# Reshaping a minibinder for HupD

Our target is the bacterial hydrogenase expression/formation protein HupD.

Target sequence: MCHFVGKKRLMRIMVLGIGNILMTDEGIGVRVVQELESRFRFPDSVEMVDGGTSGMELLEPMMDLDHLIVVDAVRSGDPAGTLIRLEDDEVPALFQTRLSPHQLGLSDVLATLKLAGGFPKHLVLLGCEPKSLETHMGLSDAVEAQVEPLIDAALKELSAIGVTPLSGMA

Starting binder: SREAMRARRRDIFLRLLKRVKSPKAKADWYREFVELRASPDGDNSDLYGAFILRLVKYIQANLNQ

Co-folded model of the target and the binder:
Amino acid sequence: MCHFVGKKRLMRIMVLGIGNILMTDEGIGVRVVQELESRFRFPDSVEMVDGGTSGMELLEPMMDLDHLIVVDAVRSGDPAGTLIRLEDDEVPALFQTRLSPHQLGLSDVLATLKLAGGFPKHLVLLGCEPKSLETHMGLSDAVEAQVEPLIDAALKELSAIGVTPLSGMA
Amino acid sequence: SREAMRARRRDIFLRLLKRVKSPKAKADWYREFVELRASPDGDNSDLYGAFILRLVKYIQANLNQ
């Protein structure tokens, strides 16, 4: 959806956390978005979305975004807690080589949007290497330590596109 | 709203349908979309998502030919 504020077109920006919070570190993306929503208020141009393990349900809200910031657990073979930033075509390329069940759903949505002409104009993935994916609520110590850095990284991405919190504790 | 969701779903479908080259296939996909929307489960997100994925797979398969 496109909003206007005064006489200017409002950008459509989404910060999307994905992953299964019942699978230890797979919940990092959702945790970061929940923290962002609880700590800050953002302009109407920004939508904070707890995507959980949603698949094609995300298709409609993700259509024609100007900016998409995804936060997720990413296995790349690095030590647990390692942060990675991928952008634009790097993100679909990653999904071709390594997918969890919830990333498969997101991969399908992105491919659909690309064919339909509704792919985000700018896409960033903020990833964190997981330590544990066992069935357990809560993050491992290594990944818990990255919650604040990931919140800061998401805020930095928003700042780079002209978005700052309206009011908040940060 | 239900009305807004249905409009967005139709827009997505029609954008994808433009990628279907065969007039027969285009008509077949359009008919199936209309039938899905008219069914008792027409607003079910899983059914819509599965339908769209089938269409995407069809389009991808024909892009390689």

Every structure and every effect on binding here comes from computation, and none has been measured.

## Trial 1

We begin with asparagine in place of Ile52, a residue on the binder's third helix that rests against the target's Met56. Against the starting design, this change likely loses on binding.

The variant has no dependable predicted position on the target, so we cannot read new contacts. Presumably a polar amide is a poor substitute for hydrocarbon beside a methionine. We keep Ile52.

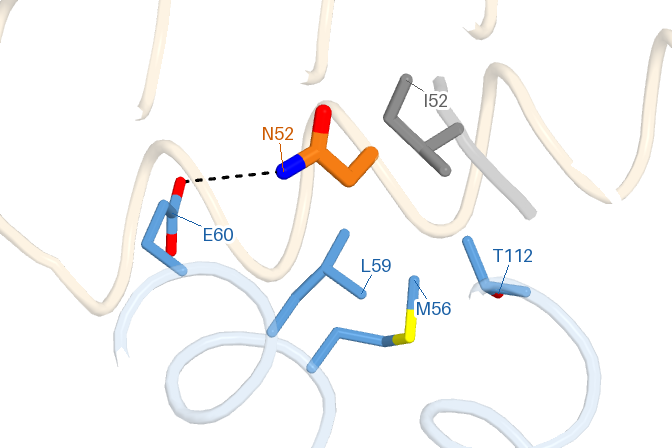
Asparagine (orange) in place of Ile52 (gray), with the target's Met56, Leu59, Glu60 and Thr112 in blue. These views use one predicted model apiece and draw its polar contacts as dashes; the description keeps to bonds found in a majority of the models.

## Trial 2

Now take histidine in place of Ile52, phenylalanine in place of Leu53 and methionine in place of Gln60. Ile52 and Leu53 both touch the target's Met56, Leu53 also meets Asp108, and Gln60 grazes Ala111 and Leu115. The predicted change in binding is a decrease.

Again the placement is uncertain. Disturbed packing around Met56 would fit what we just saw, but we cannot single out one change, and none is kept.

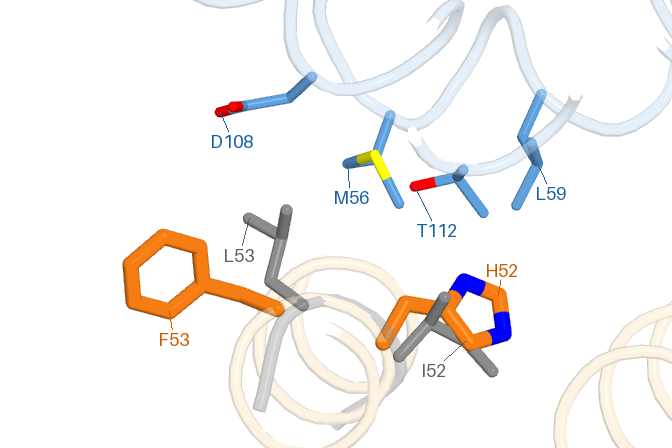
Histidine in place of Ile52 and phenylalanine in place of Leu53, overlaid on the earlier pose beside the target's Met56, Leu59, Asp108 and Thr112.

## Trial 3

Over on the first helix, we put leucine in place of Arg9, which lies against the target's Glu60 and forms a salt bridge with it. If this is built into the binder, the target is expected to find it a looser partner.

No reliable complex emerges. Leucine can offer packing but no charge, so the lost pairing with Glu60 is a plausible cause. Arg9 stays.

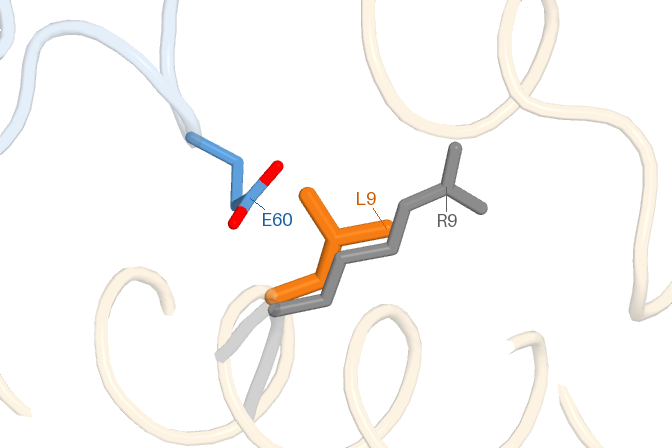
Leucine in place of Arg9, with the target's Glu60.

## Trial 4

Next comes serine in place of Gln60, which only brushes the target's Ala111 and Leu115. Against the best design so far, this likely ties on binding.

Serine still skims Leu115. The glutamine apparently contributes little at this edge of the interface, and we stay with the starting design.

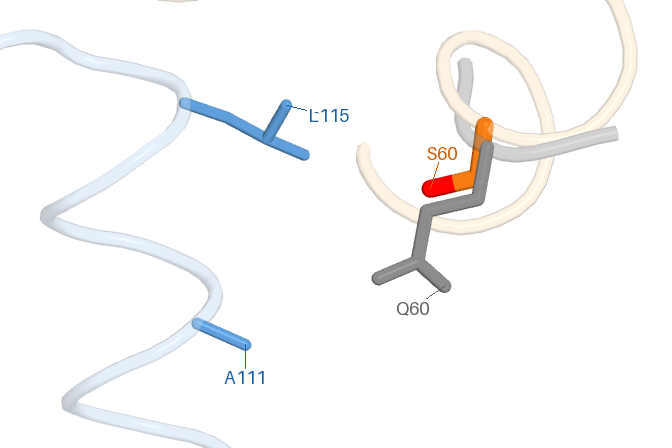
Serine in place of Gln60, with the target's Ala111 and Leu115.

## Trial 5

Consider tyrosine in place of each of Arg9, Leu53 and Ile59. Arg9 pairs with the target's Glu60, Leu53 touches Met56 and Asp108, and Ile59 leans on Leu115. The prediction for binding is a large decrease.

We get no trustworthy pose. Losing a charge pair while crowding existing contacts with rings could explain it, though the effects cannot be separated. We drop all three.

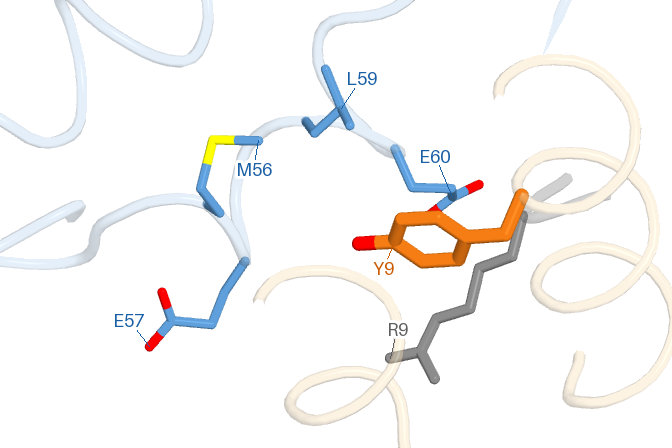
Tyrosine in place of Arg9, with the target's Met56, Glu57, Leu59 and Glu60.

## Trial 6

Here we have valine in place of Gly49, a third-helix residue that scarcely reaches the target's Met56. With valine engineered in, the target is predicted to find the binder an essentially unchanged partner.

Valine does settle against Met56, and the binder's Leu16 picks up the target's Thr112. That added packing seems too modest to matter, so we don't carry it forward.

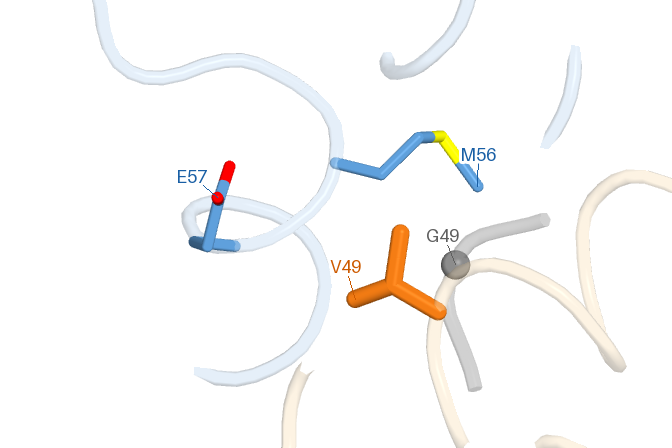
Valine in place of Gly49, with the target's Met56 and Glu57.

## Trial 7

The first helix now receives lysine in place of Arg9, tyrosine in place of Leu16 and proline in place of Arg19. Arg9 pairs with the target's Glu60, Leu16 covers Leu115 and Ala116, and Arg19 hydrogen-bonds to the backbone of Leu115. Against the best design so far, this set likely loses heavily on binding.

The new contacts are too uncertain to describe. Proline strains helices and cannot donate that hydrogen bond, and tyrosine may be too large for the leucine's space. Either could contribute, and we keep nothing.

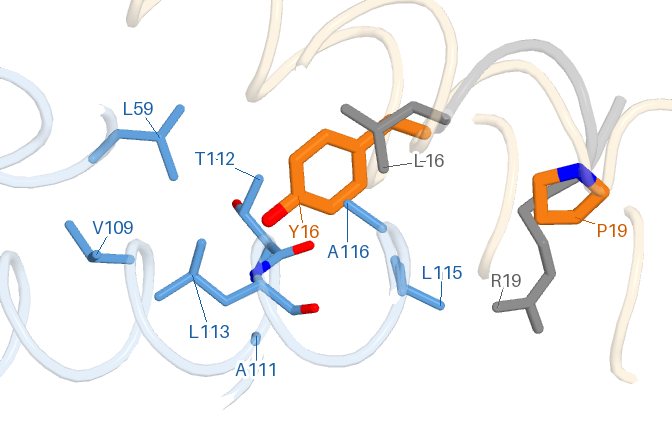
Tyrosine in place of Leu16 and proline in place of Arg19, overlaid on the earlier pose near the target's Thr112, Leu115 and Ala116.

## Trial 8

What about phenylalanine in place of Leu36, on the second helix, with no lasting target contact? The predicted change in binding is essentially none.

The ring makes no steady contact either. Elsewhere, the binder's Met5 reaches the target's Glu60, its Ser45 reaches Glu57, and the Glu60 salt bridge passes from Arg9 to Arg8. Perhaps one arginine covers for the other here. Leu36 stays.

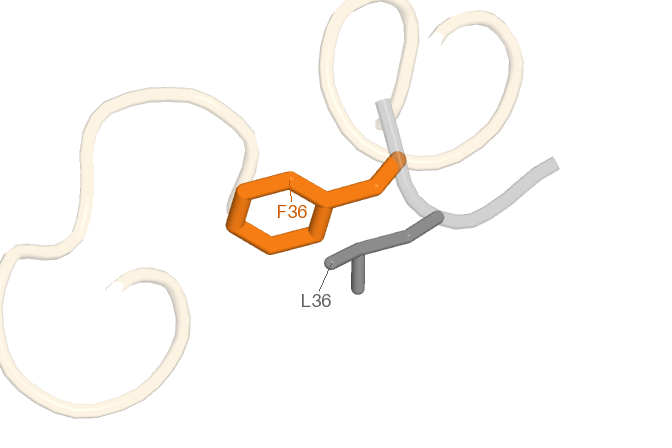
Phenylalanine in place of Leu36, with no target residue near enough to show.

## Trial 9

We try alanine in place of Asp11 and isoleucine in place of Arg15. Asp11 grazes the target's Met63, while Arg15 lies against Met63 and Ala116 and pairs with Asp64. Given both changes, the target is expected to hold the binder about as tightly as before.

Ala11 makes no lasting contact, Ile15 keeps only Ala116, and the binder's Ile12 slips off the target's Leu59 and Glu60. New salt bridges, from the binder's Arg8 to Glu60 and its Lys57 to Asp108, may compensate. Neither change is adopted.

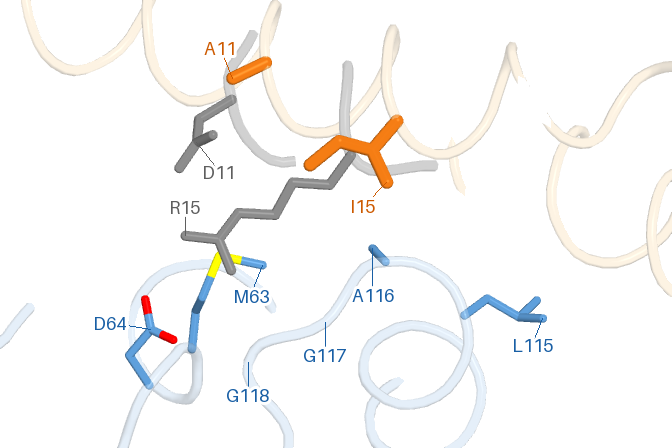
Isoleucine in place of Arg15 and alanine in place of Asp11, near the target's Met63, Asp64 and Ala116.

## Trial 10

Now combine tryptophan in place of Ile12 with valine in place of Gly49. Ile12 nestles among the target's Leu59, Glu60 and Met63, while Gly49 just reaches Met56. Against the best design so far, the pair likely loses by a wide margin.

No convincing pose results. Since valine alone was neutral, suspicion falls on tryptophan, probably too bulky for the space isoleucine fills. We discard both.

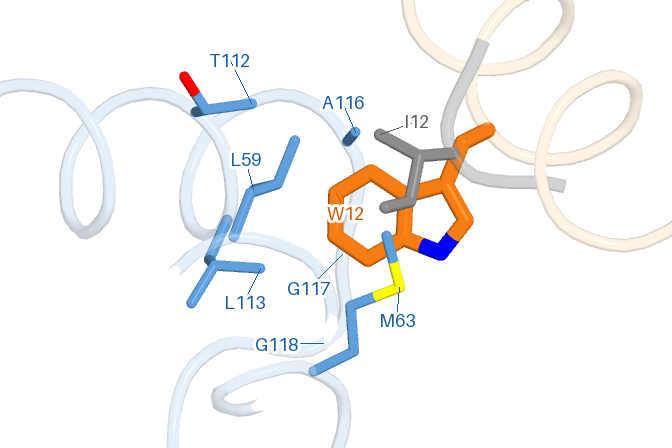
Tryptophan in place of Ile12, near the target's Leu59, Met63, Thr112 and Ala116.

## Trial 11

This time we put phenylalanine in place of both Arg9 and Arg19, and asparagine in place of Asp11. The arginines engage the target's Glu60 and the backbone of Leu115, and Asp11 brushes Met63. The computed effect on binding is a decrease.

The binder's placement is unresolved. Phenylalanine can reproduce neither arginine's polar interaction, which may account for the loss. The starting design stands.

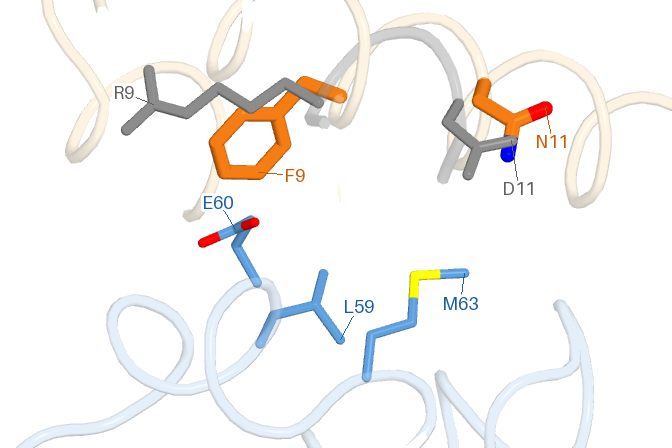
Phenylalanine in place of Arg9 and asparagine in place of Asp11, with the target's Leu59, Glu60 and Met63.

## Trial 12

On the third helix, take arginine in place of Lys57, which has no steady target contact, and methionine in place of Leu63, which skims the target's Leu115. If these are engineered in, the target is predicted to find the binder a tighter partner.

Arg57 forms a salt bridge with the target's Asp108, while the new methionine still only skims Leu115. The bridge may outweigh a new approach of like charges, the binder's Arg8 and the target's Arg12, but neither change is tested alone. We carry both forward.

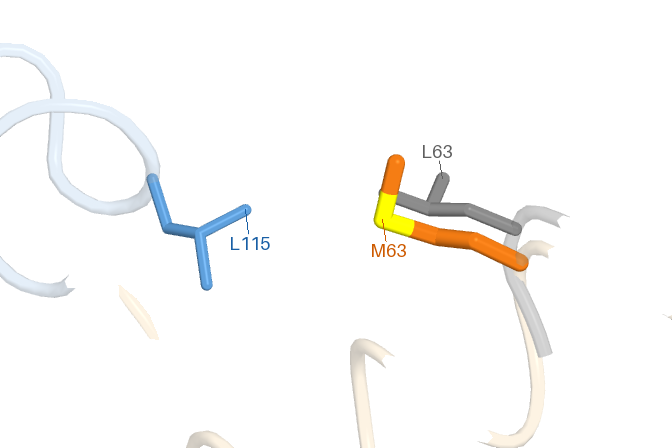
Methionine in place of the binder's Leu63, with the target's Leu115.

## Trial 13

Into that design goes tyrosine in place of Gly49, which has only a glancing contact with the target's Met56. Against the best design so far, this likely wins on binding by a wide margin.

Tyrosine spreads across the target's Met56, Glu57, Leu59 and Glu60 and hydrogen-bonds to Glu60. The binder's Arg19 also settles against Leu115, while Arg9 gives up its packing on Glu60 but keeps the salt bridge. Remember that valine here only tied: the longer ring with its polar tip seems to reach surface that valine cannot. We keep Tyr49.

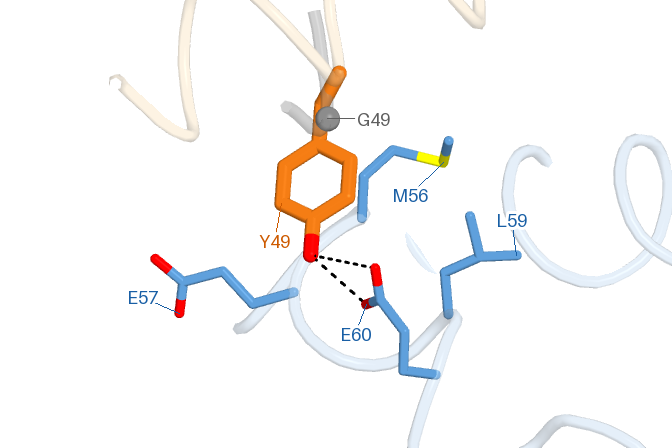
Tyrosine in place of Gly49, with the target's Met56, Glu57, Leu59 and Glu60.

## Trial 14

Next are arginine in place of Met5 on the first helix, aspartate in place of Ser22 in a loop, and glutamine in place of Arg37 on the second helix. None of the old residues steadily touches the target. The predicted change in binding is an increase.

Arg5 grazes the target's Glu60, the other two remain out of contact, and the binder's Asp46 no longer sits close to the like-charged Glu57 of the target. Better charge matching is possible, but the contacts don't really explain the gain. All three go forward.

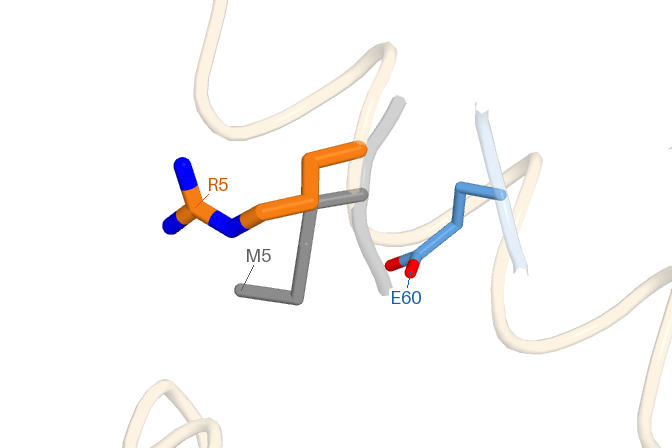
Arginine in place of Met5, with the target's Glu60.

## Trial 15

Now we try lysine in place of Arg9, the salt-bridge partner of the target's Glu60, by itself. With this built in, the target is expected to find the binder much the same partner.

Lysine keeps the bridge. Set beside the leucine result, this suggests that positive charge is what counts here, and that lysine was probably not the trouble in trial 7. We retain Arg9.

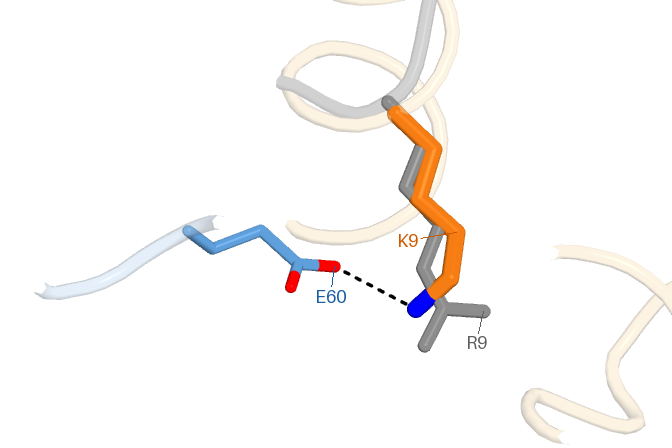
Lysine in place of Arg9, with the target's Glu60.

## Trial 16

Consider tyrosine in place of both Ile12 and Val56, with threonine in place of Tyr49. Ile12 sits among the target's Leu59, Glu60 and Met63, Val56 meets Thr112 and Leu115, and Tyr49 covers the patch from Met56 to Glu60. Against the best design so far, this likely loses a great deal of binding.

There is no reliable pose to inspect. We may be overfilling two snug sites while emptying a roomy one, though we can't apportion the blame. None of it is kept.

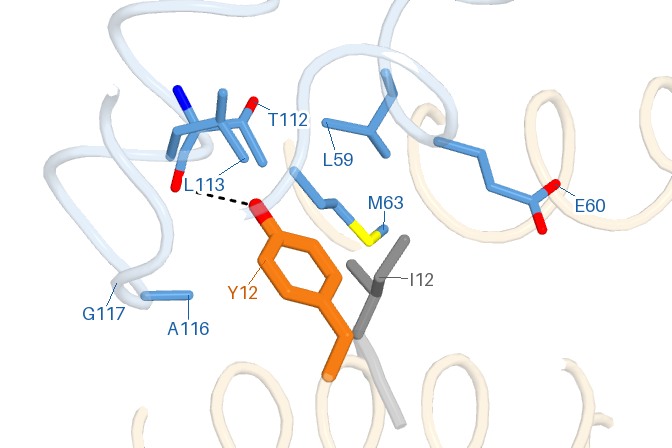
Tyrosine in place of Ile12, near the target's Leu59, Glu60, Met63 and Thr112.

## Trial 17

Here we have proline in place of Arg15 and phenylalanine in place of Tyr49. Besides their packing, Arg15 pairs with the target's Asp64 and Tyr49 hydrogen-bonds to Glu60. The prediction for binding is a decrease.

Pro15 touches only the target's Ala116, and Phe49 only Met56 and Glu57, so both polar links are gone. Isoleucine at position 15 was tolerated in trial 9, which points toward helix strain from proline, the missing hydroxyl, or both. We keep Arg15 and Tyr49.

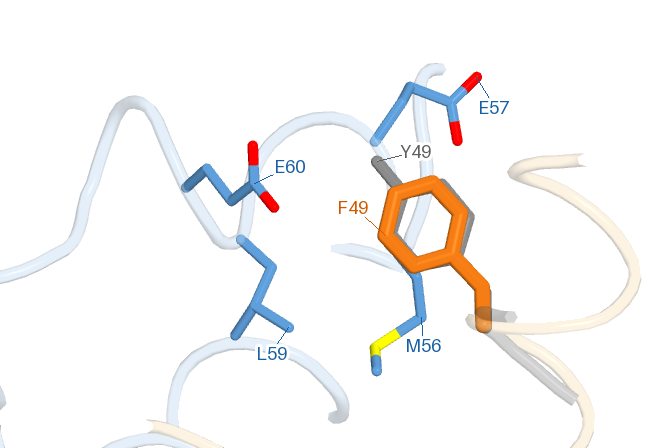
Phenylalanine in place of Tyr49, with the target's Met56, Glu57, Leu59 and Glu60.

## Trial 18

Take methionine in place of Arg5, and phenylalanine in place of both Trp29 and Gln37 on the second helix. Only Arg5 reaches the target, lightly, at Glu60. If these are engineered in, the target is predicted to find the binder a looser partner.

None of the new residues holds a target contact. The binder's Ile12 loses Glu60, while Arg57 regains a bridge to Asp108 that had lapsed. The contacts give no clear explanation, though losing a charge or disturbing the binder's own fold might matter. We decline all three.

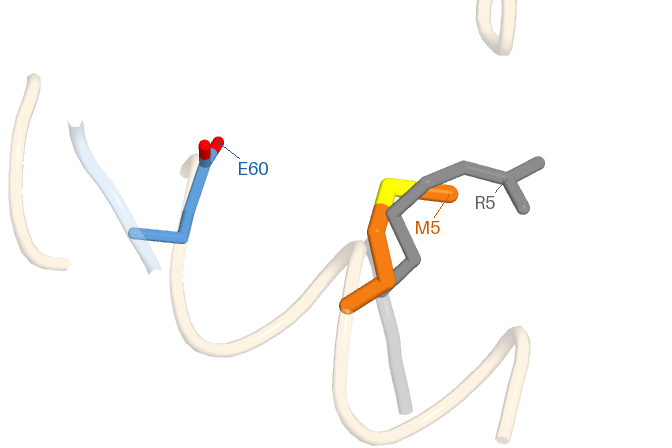
Methionine in place of Arg5, with the target's Glu60.

## What HupD asks of a binder

The best design overall comes from trial 14 and is predicted to bind far better than the start. It carries Arg5, Asp22, Gln37, Tyr49, Arg57 and Met63.

Final binder: SREARRARRRDIFLRLLKRVKDPKAKADWYREFVELQASPDGDNSDLYYAFILRLVRYIQANMNQ

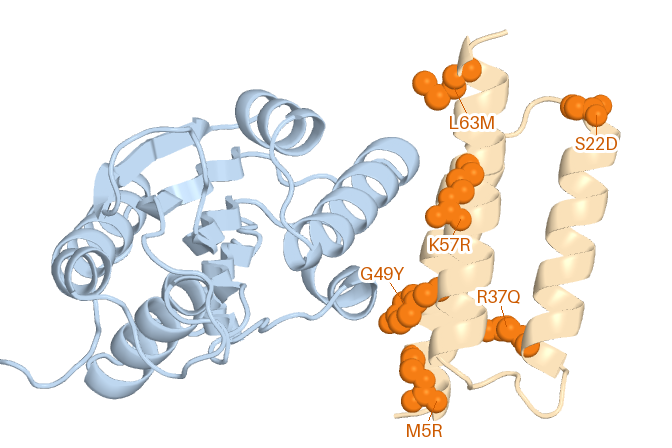
The whole final complex, with the target pale blue, the binder pale orange and the side chains that differ from the start as orange spheres.

So what do the predictions favor? They favor aliphatic side chains at binder positions 12, 16, 52, 53, 56 and 59, covering the target's Met56, Leu59, Met63, Thr112, Leu115 and Ala116. At position 49 they favor tyrosine, the clearest single gain, which fills open space and hydrogen-bonds to the target's Glu60.

Around that core they favor a positive charge at position 9, arginine or lysine, facing Glu60. The best design also keeps Arg19 against the backbone of the target's Leu115. The bridges from Arg15 to the target's Asp64 and from Arg57 to its Asp108 are less certain assets, since the first seems replaceable and the second comes and goes.

They disfavor asparagine at position 52 and an uncharged residue at 9. Judging from combined changes only, they also argue against prolines in the first helix and against aromatic rings where aliphatic residues already fit, above all at position 12.